# Redesigning a nanobody against a DUF3775 domain-containing protein

The target was a DUF3775 domain-containing protein from Pseudomonadota, possibly one domain of it: MLKALRTEDALAIAEVSRRRSRDEQAMAQYLGIGRGRAPVKEAPLEGTLLRRSDALDLEAFESEERQRLEAAIAQLSPEARRELIALIWLVQRPLLSFEAALRRTRRIPQTAQTSYLMGIRLERYIAEGLCKLGRSGA

The starting nanobody, numbered sequentially along its chain, was: EVQLQASGGGLVQPGGSLRLSCAASGIIVNLVDMSWYRQAPGKQREVVATIPIGFSPQYQDSVEGRFTISRDMAKNTVYLQMNSLKPEDTAVYFCNAADFDYDERNYWGQGTQVTVSS

All structures and effects on binding described here came from computational prediction, not from laboratory measurement.

1. The substitution Y102→W, in the binder's CDR3, was computed to be unfavorable relative to the starting design. Y102 had formed a hydrogen bond with the target's E24, whereas the tryptophan design could not be placed reliably. The loss of the hydroxyl or the bulkier ring may have been responsible. The starting design remained the baseline.

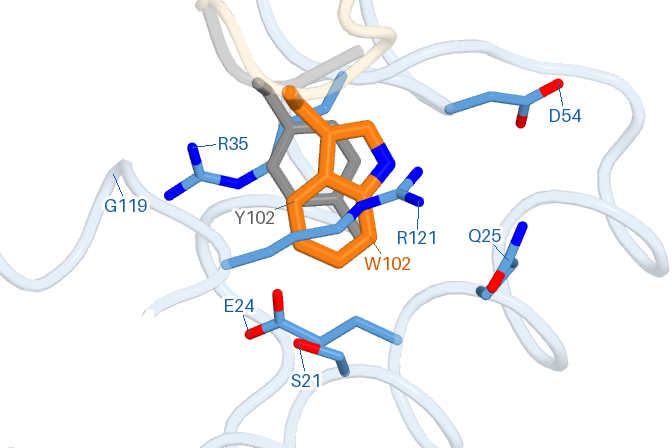
Y102→W near the target's E24, D54 and R121, with the old side chain in gray, the new one in orange and target residues in blue. Only one of the repeated predictions is pictured each time, with dashes for its possible hydrogen bonds; the text goes by what most predictions agree on, which may be fewer bonds.

2. Q58→D + E104→P also gave an unfavorable computed result and was dropped. In the baseline, Q58 of CDR2 rested against the target's L95 and L96, while E104 of CDR3 formed a salt bridge with the target's R124 and a hydrogen bond with its Y125. The new binding mode was uncertain, and neither substitution could be blamed individually.

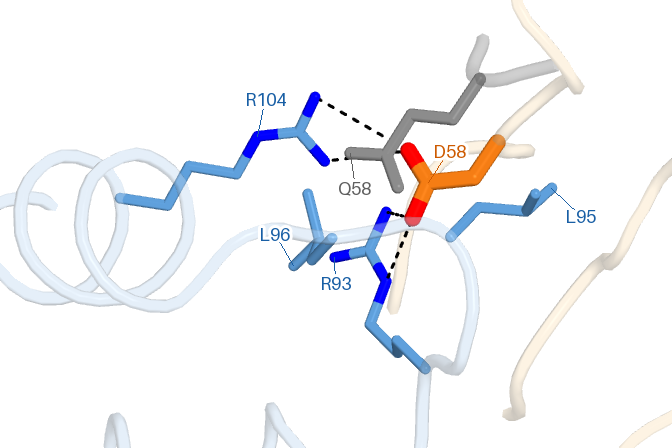
Q58→D with the target's R93, L95, L96 and R104.

3. The pair I53→Y + Y102→T was computed to be unfavorable, leaving the baseline unchanged. I53 of CDR2 had only grazed the target's R93, and Y102 had bonded to its E24. Threonine keeps a hydroxyl but has a much shorter reach. That might have mattered, as might the added bulk at 53, but no dependable arrangement emerged to show which.

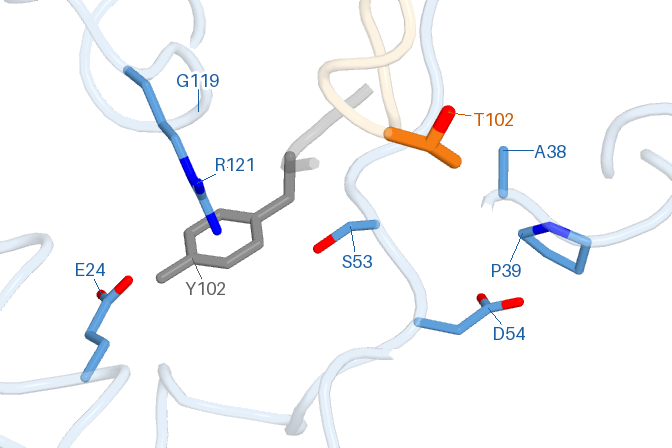
Y102→T with the target's E24, D54, G119 and R121.

4. Q58→D + D101→G was computed to be strongly favorable and became the baseline. D58 kept the contact with the target's L95, gave up L96 and formed a salt bridge with its R104. In CDR3, D101 had merely brushed the target's R51 and G119, and glycine still brushed R51. The gain came despite lost contacts from the binder's T50 to L95, F55 to L96 and G54 to R104. The new charge pair and a more flexible loop were both plausible contributors. Since Q58→D had also appeared in design 2, its companion substitution evidently mattered.

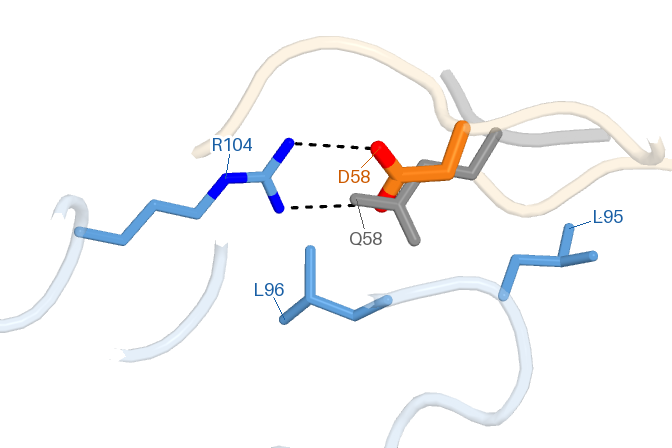
Q58→D beside the target's L95, L96 and R104.

5. For F100→L in CDR3, the computed effect was unfavorable, and phenylalanine was kept. Both side chains lay against the target's Q92, but the leucine design lacked the hydrogen bond from this position's backbone to the target's R51. The binder's D103 also traded contact with the target's R35 for a salt bridge with R121. A broad, flat ring may have seated the loop better than a branched side chain.

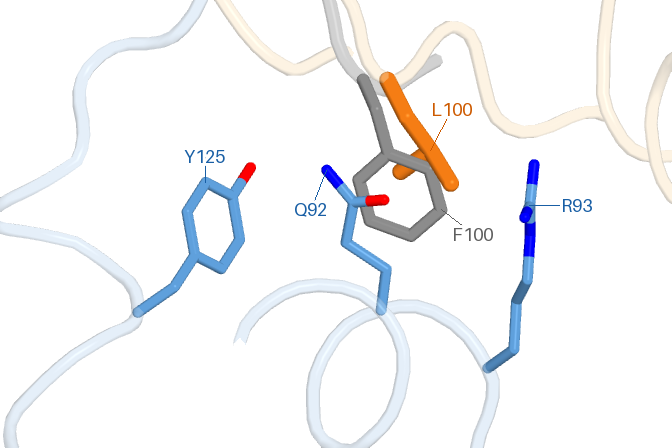
F100→L with the target's Q92, R93 and Y125.

6. V32→W in CDR1 was computed to be roughly neutral and was not carried forward. Neither residue made a lasting contact with the target. The binder shifted, and its Y102 gained backbone hydrogen bonds with the target's G119 and R121, but these brought no net predicted benefit.

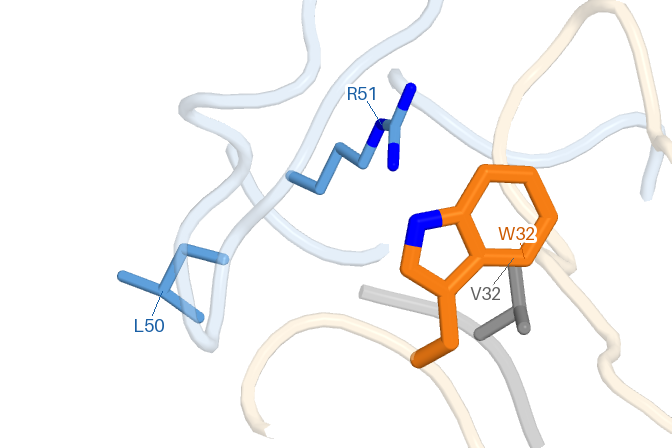
V32→W near the target's L50 and R51.

7. The combination P52→Q + Y59→V + G101→Y came out as strongly unfavorable in the computation and was discarded. In CDR2, P52 had sat against the target's R93 and Y59 had skimmed its L95, while G101 lay at the edge of the target's R51. The model could not settle on a placement for this design. Replacing proline and glycine together could have reshaped both loops, although the individual effects were not separated.

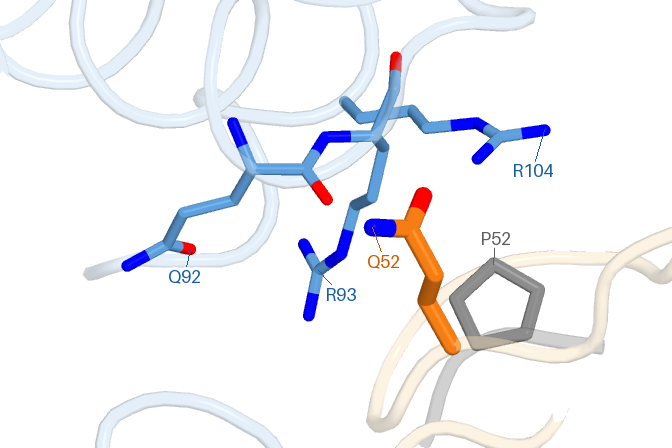
P52→Q, overlaid on the baseline's pose, with the target's Q92, R93 and R104.

8. I53→V + S56→E + E104→P was computed to be favorable and replaced the baseline. In CDR2, S56 had hardly reached the target's R104. E56 hydrogen-bonded to it through the backbone and formed a salt bridge with the target's R107, adding a second acid to this basic patch. V53 retained a light touch on the target's R93 but withdrew from T48 and L49. P104 gave up the glutamate's polar bonds to the target's R124 and Y125 and simply leaned on R124, while the binder's D103 gained a salt bridge with R121. No single substitution could take the credit. Notably, both substitutions from design 2 were now in the baseline, showing how much the surrounding sequence counted.

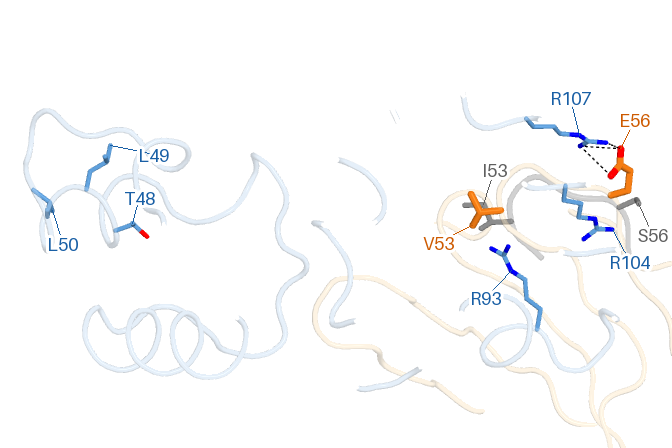
I53→V and S56→E with the target's L49, R93, R104 and R107.

9. The computed effect of I28→S in CDR1 was favorable, and this design became the baseline. Neither isoleucine nor serine touched the target consistently, so the contacts did not explain the gain.

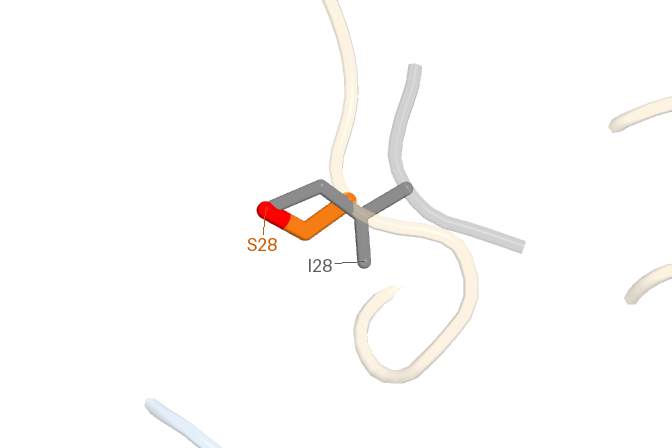
I28→S, with no target residue close enough to be drawn.

10. F55→M + Y102→Q was rejected after being computed to be strongly unfavorable. In the baseline, F55 of CDR2 nestled among the target's L49, W89, R104 and R107. Y102 hydrogen-bonded to the target's E24 and, through its backbone, to D54, while lying against D54 and R121. The new design had no trustworthy docking position. Aromatic rings stack well against arginine, and flexible replacements at both sites probably supplied less support.

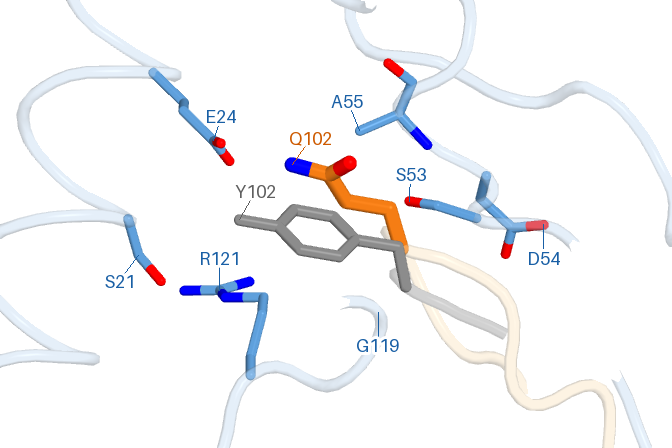
Y102→Q, overlaid on the baseline's pose, with the target's E24, D54 and R121.

11. With L31→I + F55→L + G101→P, the computed outcome was strongly unfavorable, and the baseline stood. L31 of CDR1 had made only glancing contact with the target's K41, as had G101 with its D54, whereas F55 was well surrounded. The new complex was too uncertain to interpret. Leucine may have filled the phenylalanine's site poorly, or proline may have forbidden a backbone shape that glycine allowed.

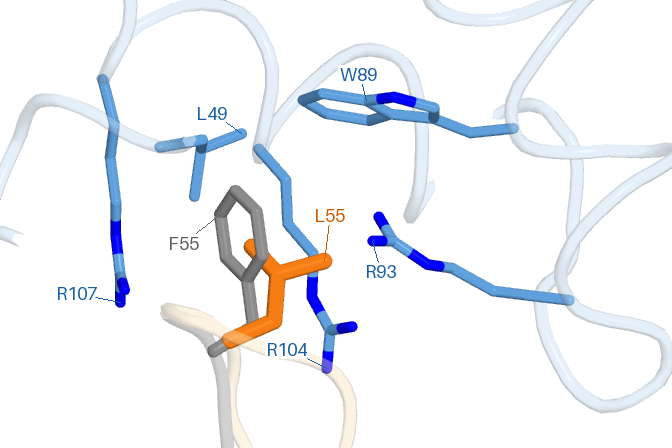
F55→L, overlaid on the baseline's pose, with the target's L49, W89, R104 and R107.

12. D99→Y + D103→N, both in CDR3, was computed to be strongly unfavorable and was not kept. D99 had lacked a stable partner, and Y99 reached the target's P39. N103, however, exchanged the salt bridge with the target's R121 for faint contacts. The binder moved, losing D33's salt bridge with the target's R93 and the contacts of F55 and E56 with its R104. New contacts from the binder's D58 to R93 and L96, and from F100 to Y125, did not compensate. Removing negative charge from a loop facing arginines was one plausible cause.

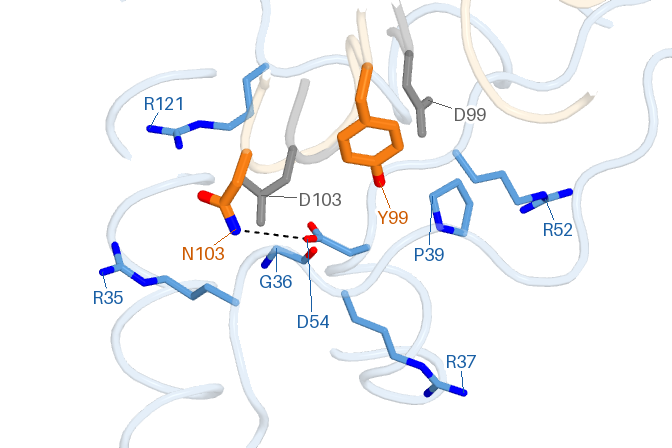
D103→N and D99→Y with the target's R35, P39, D54 and R121.

13. The computation rated D58→Q + F100→Q + Y102→R strongly unfavorable, so the baseline was retained. Q58 regained the target's L96 but lost the salt bridge with its R104, and the binder's E56 lost its bonds to R104 and R107. Q100 added a hydrogen bond to the backbone of the target's Q92. R102 formed a salt bridge with the target's E24 and a hydrogen bond to the M118 backbone, but it also brought positive charge close to R20 and R121. Repulsion and the lost charge pairs may have outweighed the new bonds.

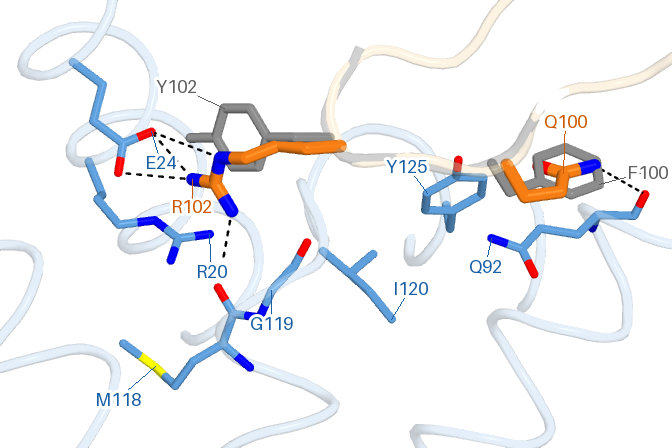
Y102→R and F100→Q with the target's R20, E24, Q92 and M118.

14. T50→K + F55→V + Y59→L, all in CDR2, was likewise computed to be strongly unfavorable and was set aside. T50 and Y59 had been marginal neighbors of the target's L95, while F55 had sat against its W89 and nearby residues. No credible binding geometry was found. Valine offered much less surface than phenylalanine, and lysine added positive charge near an already basic region, so either could have contributed.

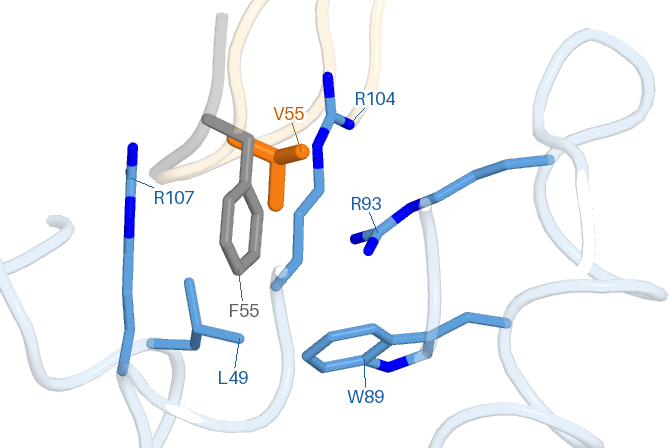
F55→V, overlaid on the baseline's pose, with the target's L49, W89, R104 and R107.

15. D58→Y alone was computed to be strongly unfavorable, and aspartate stayed. Tyrosine spread across the target's R93, L95 and L96, and the binder's Q60 also reached L95, but the salt bridge with the target's R104 disappeared. This suggested that a small acid was worth more here than broader packing.

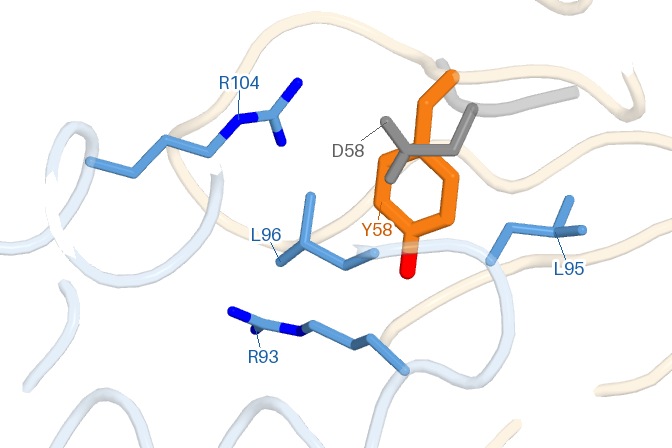
D58→Y with the target's R93, L95, L96 and R104.

The best design overall was design 9, carrying I28→S + I53→V + S56→E + Q58→D + D101→G + E104→P. It had a confidently modelled interface and was predicted to bind far better than the start. Its sequence was: EVQLQASGGGLVQPGGSLRLSCAASGISVNLVDMSWYRQAPGKQREVVATIPVGFEPDYQDSVEGRFTISRDMAKNTVYLQMNSLKPEDTAVYFCNAADFGYDPRNYWGQGTQVTVSS

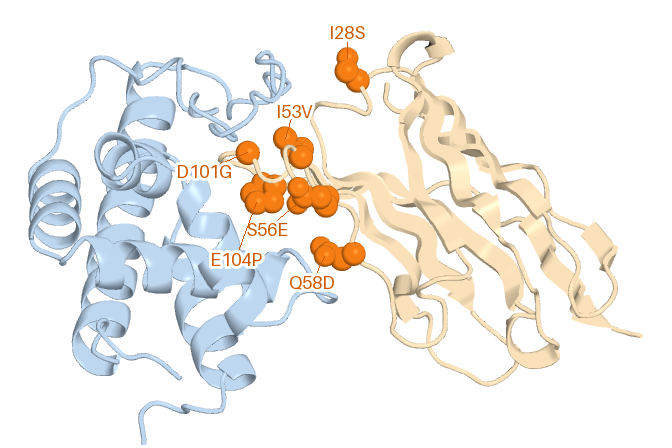
The final complex, with the target in pale blue, the binder in pale orange and side chains that differ from the start as orange spheres.

For this target, the predictions favored acidic side chains facing its arginines: the binder's D33 to R93, E56 to R107, D58 to R104 and D103 to R121. Of these, only D58 was tested by a lone substitution in the best design. They also favored aromatic residues, with F55 among the target's L49, W89, R104 and R107, F100 against its Q92, and Y102 bonded to its E24. Single substitutions supported F100 and Y102, while the evidence for F55 came only from combinations. The binder's V47, P52 and P104 supplied further packing against the target's L95, R93 and R124, respectively, and the preferred design had glycine at 101 and serine at 28.

The predictions argued against removing the interface acids, replacing those aromatic residues, adding positive charge near the target's arginines, or putting bulky or rigid residues at 101, though much of this rested on combined substitutions. Extra contacts alone did not ensure better predicted binding, especially when they came at the cost of a well-placed salt bridge.